Researcher: The target is an EF-hand domain-containing protein from flowering plants (Mesangiospermae), possibly one domain of it: MIKVQSVFSTLERGRGFLSLEEVYEALIKLGFSLDSPAFYTVCESFDKSKKGMIQLDEFISLCIFVQSARNLFNSFDTSKQGRVTLDFNQFVYCTANCRI

The starting design is a 93-residue minibinder: SPQRRRNKARMEELIAELRRLVEELQRLKARLKRLAAAEQSEEIQAKIAKTGDKIGRTWRKIAKVLAELSRLQEATPDPEIAAQIEELWKRVN

Where do they meet?

Modeller: The binder's first helix lies against target Y93, A96 and N97. Its second runs past target N89, R99 and I100 to the helical surface around L56, D57, I60 and I64, and its third reaches target M1 and I2. All structures and outcomes here are computed, with each effect reflecting how a structure prediction rates the interface.

Researcher: The first variant changes the binder's second helix: G to K at position 52, G to P at 56 and A to G at 67. The glycines graze the target near R99, and A67 packs on target L56 and D57. What happens?

Modeller: Predicted affinity is far lower, and no reliable pose emerges. Proline may disrupt the helix, lysine may repel target R99, and glycine gives up packing, but their effects cannot be separated.

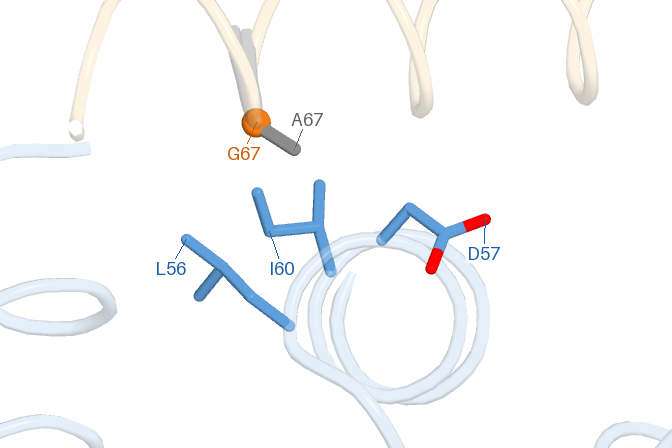
A to G at position 67 beside target L56, D57 and I60, with old side chains gray, new ones orange and target residues blue. In every panel, a dashed line is a polar contact in that particular model; the discussion ignores those that don't recur across predictions.

Researcher: What about L to F at position 32 with R to N at 60? L32 packs on target Y93, A96 and N97, while R60 rests on target I100 and hydrogen-bonds to its backbone.

Modeller: Predicted affinity decreases. F32 keeps the same partners, but N60 touches target I100 without the hydrogen bond, perhaps because it is too short. Binder Q40 also leaves target N89. Either substitution could be responsible.

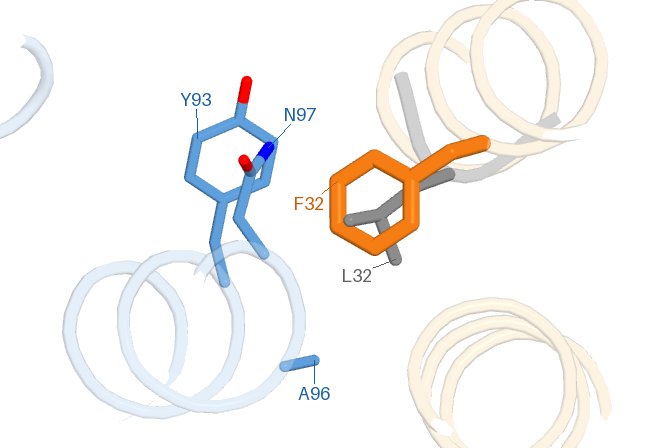
L to F at position 32, with target Y93, A96 and N97.

Researcher: Take A to E at position 63 and E to K at 86. A63 sits against target I60 and S61; E86 packs on target M1 and I2 and hydrogen-bonds to their backbone.

Modeller: Predicted affinity decreases sharply, with no dependable pose. Glutamate may force a charge into a tight, partly nonpolar spot, while lysine cannot accept hydrogen bonds as E86 does.

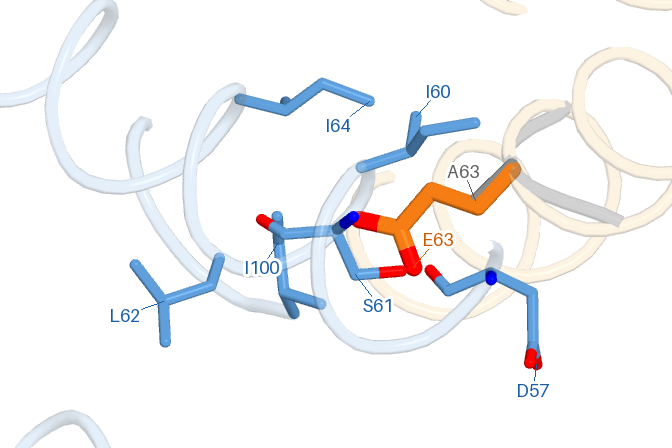
A to E at position 63, overlaid on the earlier design's pose, near target D57, I60, S61 and I64.

Researcher: And S to F at position 70 with R to N at 71? S70 touches target Q5, and R71 has no stable partner.

Modeller: Predicted affinity is higher, making this the running best. F70 packs on target M1, Q5, L56 and I60 and forms a backbone hydrogen bond with Q5. Binder N71 grazes target L56, while binder E86 stops packing on target M1. The ring plausibly fills a hydrophobic patch, though neither substitution is tested alone.

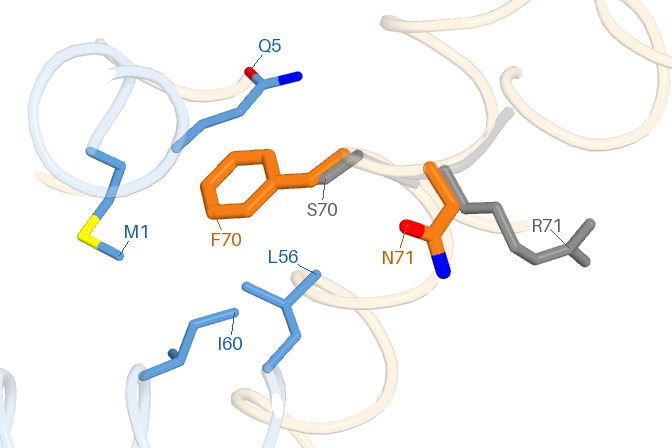
S to F at position 70 and R to N at 71, with target M1, Q5, L56 and I60.

Researcher: On that design, what does A to F at position 36 do? The alanine packs on target Y93.

Modeller: It gives lower predicted affinity and is not kept. F36 contacts target V92 and Y93, and binder G56 gains a backbone hydrogen bond with target R99, but binder Q40 loses target N89. The ring may displace its neighbours.

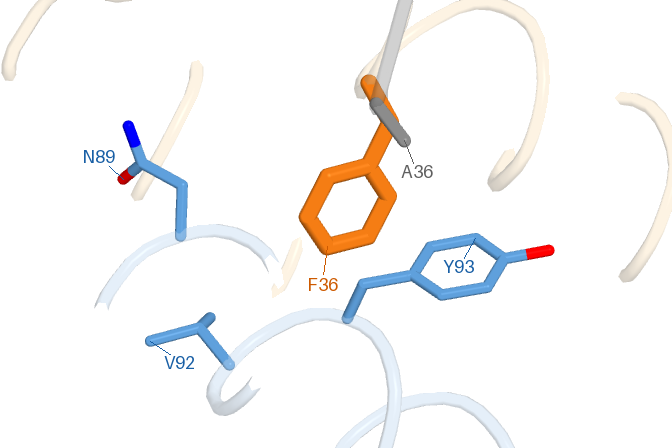
A to F at position 36, with target N89, V92 and Y93.

Researcher: Consider D to G at position 53, L to D at 66 and F to L at 70. D53 forms a salt bridge with target R99, L66 packs on target M1 and I60, and F70 covers the adjoining patch.

Modeller: Predicted affinity is much lower, and the pose is uncertain. Removing the salt bridge, putting a charge against nonpolar residues and shrinking position 70 could each contribute.

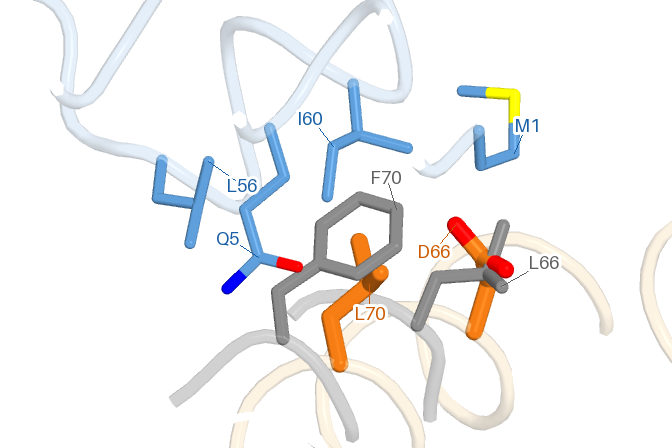
F to L at position 70 and L to D at 66, with target M1, Q5, L56 and I60.

Researcher: How about K to P at position 64? In the running best, this lysine only brushes target D57.

Modeller: There is a large decrease in predicted affinity. P64 still brushes target D57, but binder A63 loses target I60. Proline lacks the backbone hydrogen a helix needs, so it probably distorts this stretch.

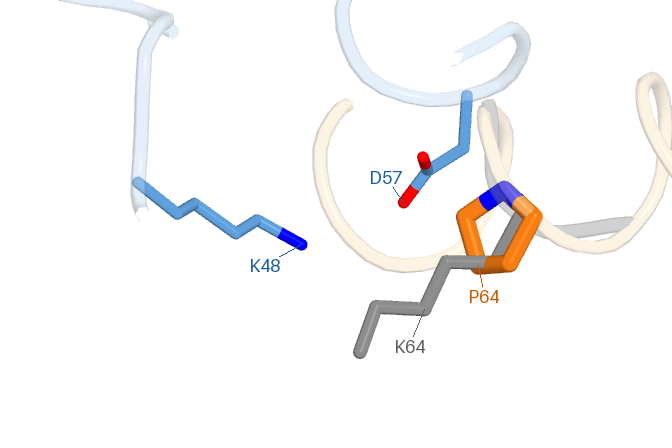
K to P at position 64, with target K48 and D57.

Researcher: A to F at position 36 returns, with I to V at 44 and I to M at 48. A36 contacts target Y93, I44 has no steady partner, and I48 grazes target V92 and A96.

Modeller: Predicted affinity increases, and all three enter the running best. F36 now packs on target Q90 and Y93, M48 packs on target V92, and V44 makes no steady contact. Since F36 alone is unfavorable, one or both companions matter. Flexible methionine may let the ring settle differently.

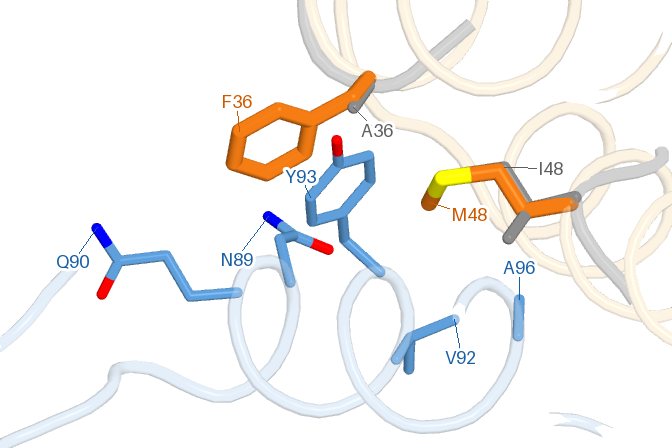
A to F at position 36 and I to M at 48, with target N89, Q90, V92, Y93 and A96.

Researcher: What follows from A to G at position 63 and N to S at 71? A63 packs on target I60 and S61, and binder N71 skims target L56.

Modeller: Much lower predicted affinity. G63 only skims the target, and S71 has no steady contact. Binder W89 gains target V4, but W59 loses target I100, and hydrogen bonds from binder F70 and E74 to target Q5 and S9 disappear. Glycine may loosen both the packing and the helix.

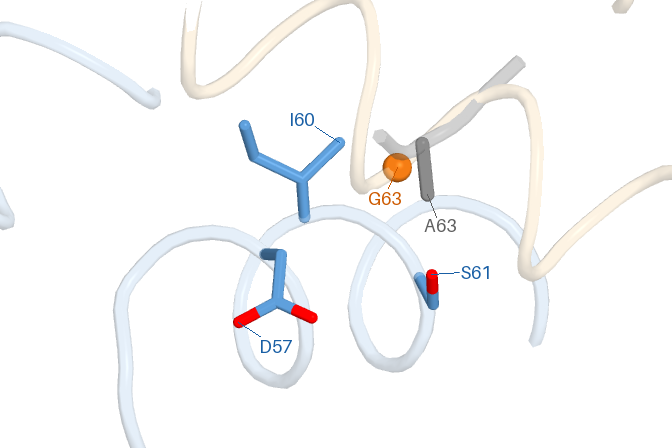
A to G at position 63, with target D57, I60 and S61.

Researcher: Take A to R at position 67, where alanine lies against target L56 and D57.

Modeller: Predicted affinity decreases greatly. R67 touches the same residues without forming a salt bridge to target D57. Binder A63 loses target S61, and binder R60 and E74 lose their hydrogen bonds to target I100 and S9. Arginine's bulk probably pushes the helix out of place.

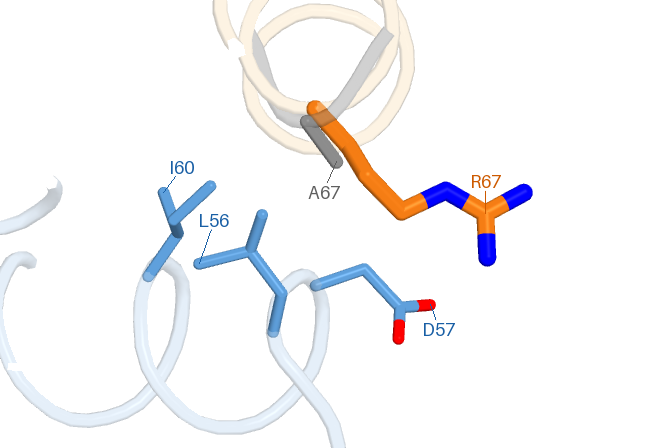
A to R at position 67, with target L56, D57 and I60.

Researcher: What about K to H at position 29, Q to T at 40 and M to W at 48? K29 hydrogen-bonds to target N97, Q40 packs on target N89, and M48 on target V92.

Modeller: Predicted affinity is far lower. H29 hardly reaches target N97, although T40 hydrogen-bonds to target N89, W48 packs on target N89 and V92, and binder G56 gains a backbone hydrogen bond with target R99. Losing lysine's bond or crowding in tryptophan may outweigh those gains.

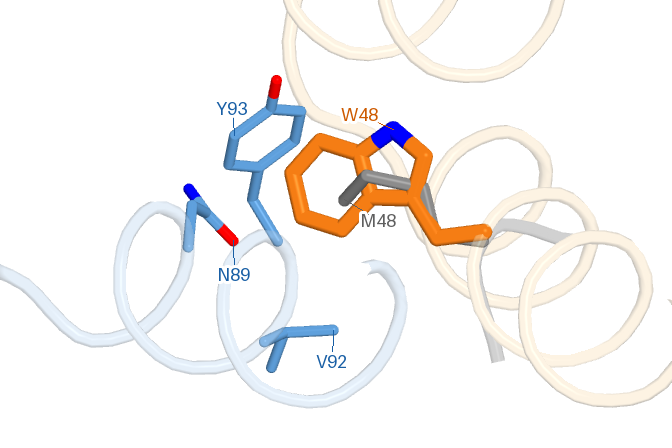
M to W at position 48, with target N89, V92 and Y93.

Researcher: And K to E at position 29 with A to L at 67? The old residues meet target N97 and target L56 and D57, respectively.

Modeller: Predicted affinity decreases steeply. E29 loses the hydrogen bond. L67 adds target I60 and binder N93 bonds to target N71, but binder M48, R60 and A63 lose contacts with target V92, I100 and I60. Leucine may act as a wedge, as arginine seems to.

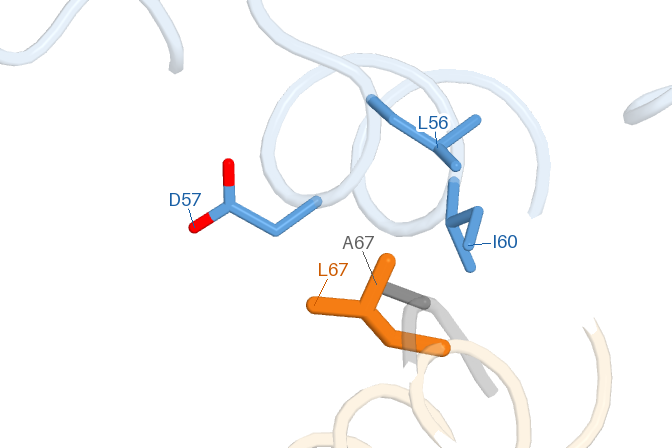
A to L at position 67, with target L56, D57 and I60.

Researcher: Pair L to F at position 32 with Q to M at 45. L32 lies on target Y93, A96 and N97; Q45 packs on target F88 and hydrogen-bonds to N89.

Modeller: The pair has much lower predicted affinity. F32 loses target N97, and M45, lacking glutamine's amide, has no steady contact. Binder A49 gains a backbone hydrogen bond to target R99, but binder K29, F36 and Q40 lose target N97, Q90 and N89, suggesting that the first helix shifts.

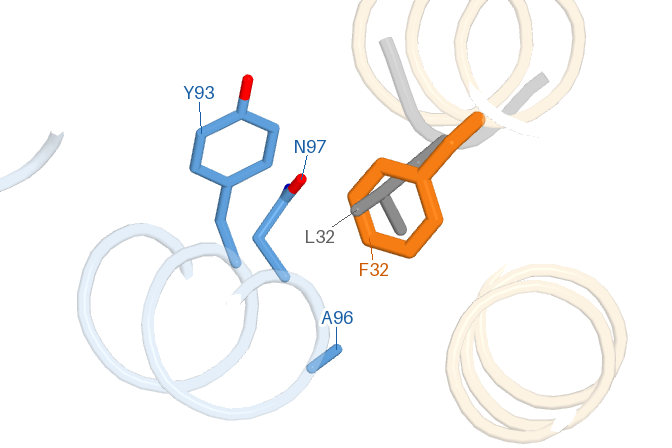
L to F at position 32, with target Y93, A96 and N97.

Researcher: What of K to I at position 33 with A to G at 67? K33 grazes target Y93, and A67 packs on target L56 and D57.

Modeller: Predicted affinity is considerably lower. I33 still grazes target Y93, while G67 only brushes target L56 and I60. Glycine is the likelier cause, as alanine's methyl group seems to fill a space too tight for larger residues.

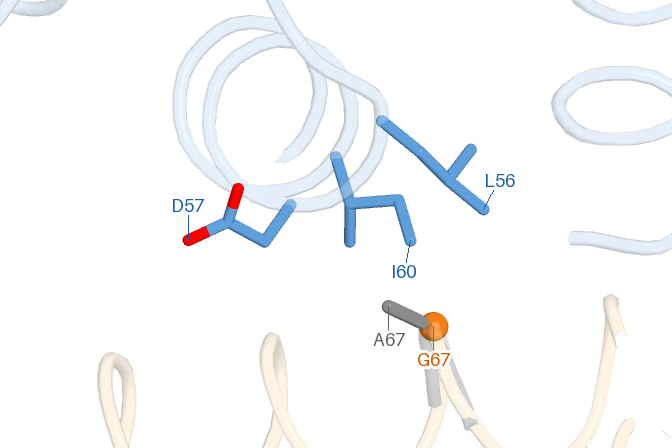
A to G at position 67, with target L56, D57 and I60.

Researcher: Suppose L to F at position 32 comes with E to G at 86. L32 contacts target Y93, A96 and N97, and E86 holds target M1 and I2.

Modeller: Predicted affinity decreases by a wide margin. G86 loses that hold. F32 keeps its partners, yet binder K29, F36 and Q40 again lose target N97, Q90 and N89. The recurring pattern suggests that F32 disturbs its neighbours, though it is never tested alone.

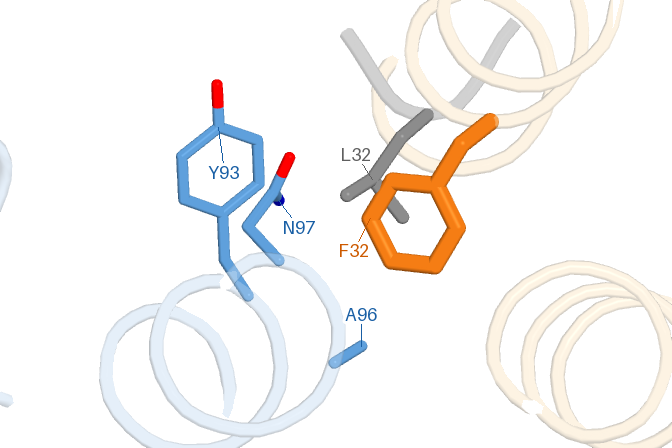
L to F at position 32, with target Y93, A96 and N97.

Researcher: And K to F at position 33, where lysine only skims target Y93?

Modeller: Predicted affinity is essentially unchanged, so K33 stays. F33 also just skims target Y93, suggesting a position at the edge of the interface.

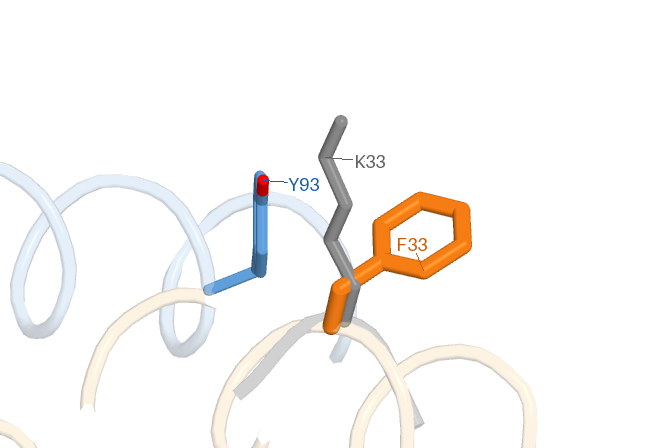
K to F at position 33, with target Y93.

Researcher: What about I to L at position 85 and N to I at 93? I85 lightly touches target M1, and N93 target Q67 and N71.

Modeller: Predicted affinity is about the same, and the running best stands. L85 has no steady contact, while I93 packs on target Q67 and makes a backbone hydrogen bond to target N71. The changes may cancel, or both may matter little.

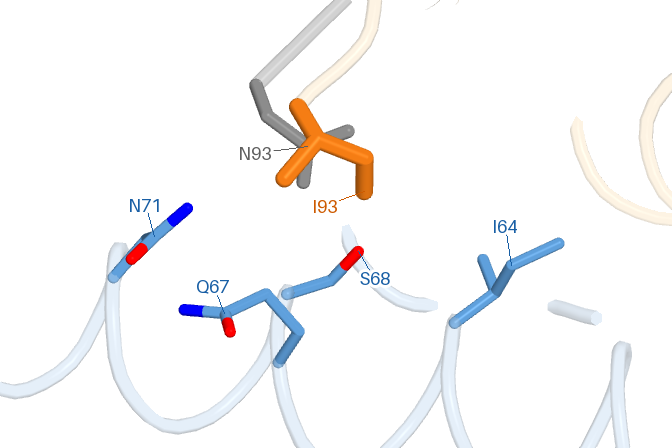
N to I at position 93, with target I64, Q67, S68 and N71.

Researcher: Take W to V at position 59. The tryptophan packs on target I64 and I100.

Modeller: Predicted affinity increases, giving a new running best. V59 keeps only target I64, and binder R60 stops packing on target I100. However, binder K29 and A49 gain backbone hydrogen bonds with target N97 and R99, and binder K64 packs on target D57. The smaller side chain may let the helices seat more closely.

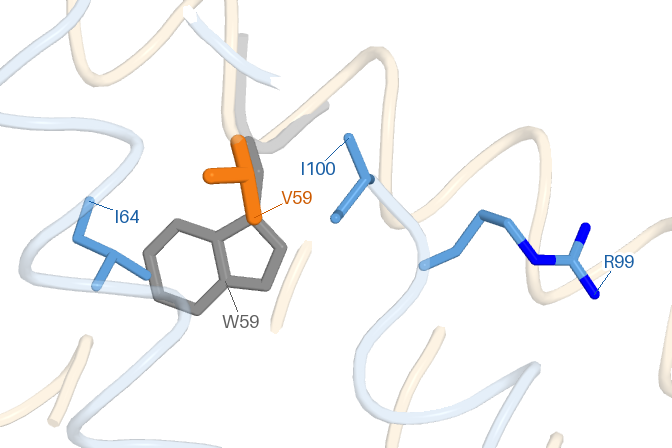
W to V at position 59, with target I64, R99 and I100.

Researcher: Which design is best overall?

Modeller: That one, carrying F36, V44, M48, V59, F70 and N71. Its modelled interface is confident, and its predicted affinity is far higher than at the start: SPQRRRNKARMEELIAELRRLVEELQRLKARLKRLFAAEQSEEVQAKMAKTGDKIGRTVRKIAKVLAELFNLQEATPDPEIAAQIEELWKRVN

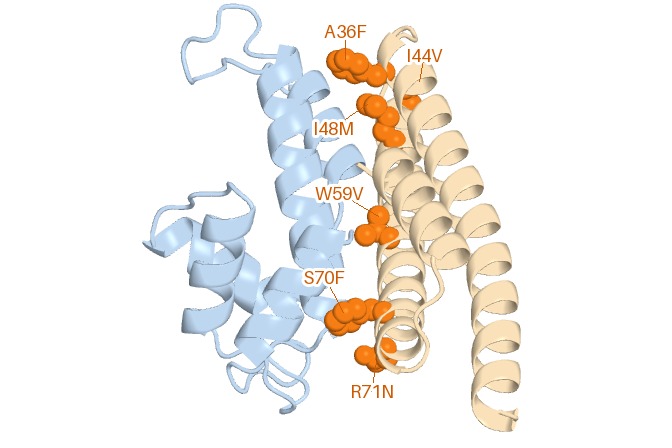
The final complex, with the target pale blue, the binder pale orange and side chains that differ from the start as orange spheres.

Researcher: So what does this target want from a binder?

Modeller: The predictions favor nonpolar packing in two regions. Binder L32, F36 and M48 cover the area around target Y93, with F36 favored only alongside V44 and M48. Binder L66 and F70 cover target M1, Q5, L56 and I60, with W89 and a compact V59 against target I64. Binder positions 63 and 67 appear to need alanine's small, helix-friendly side chain.

The favored designs also keep polar links from binder K29, Q45, D53, R60, K64 and E86 to target N97, N89, R99, I100, D57 and the M1–I2 backbone, respectively, though most are changed only in combination. The predictions argue against proline or added glycine in the second helix, bulk at 67, and probably phenylalanine at 32 or charge at 63 and 66.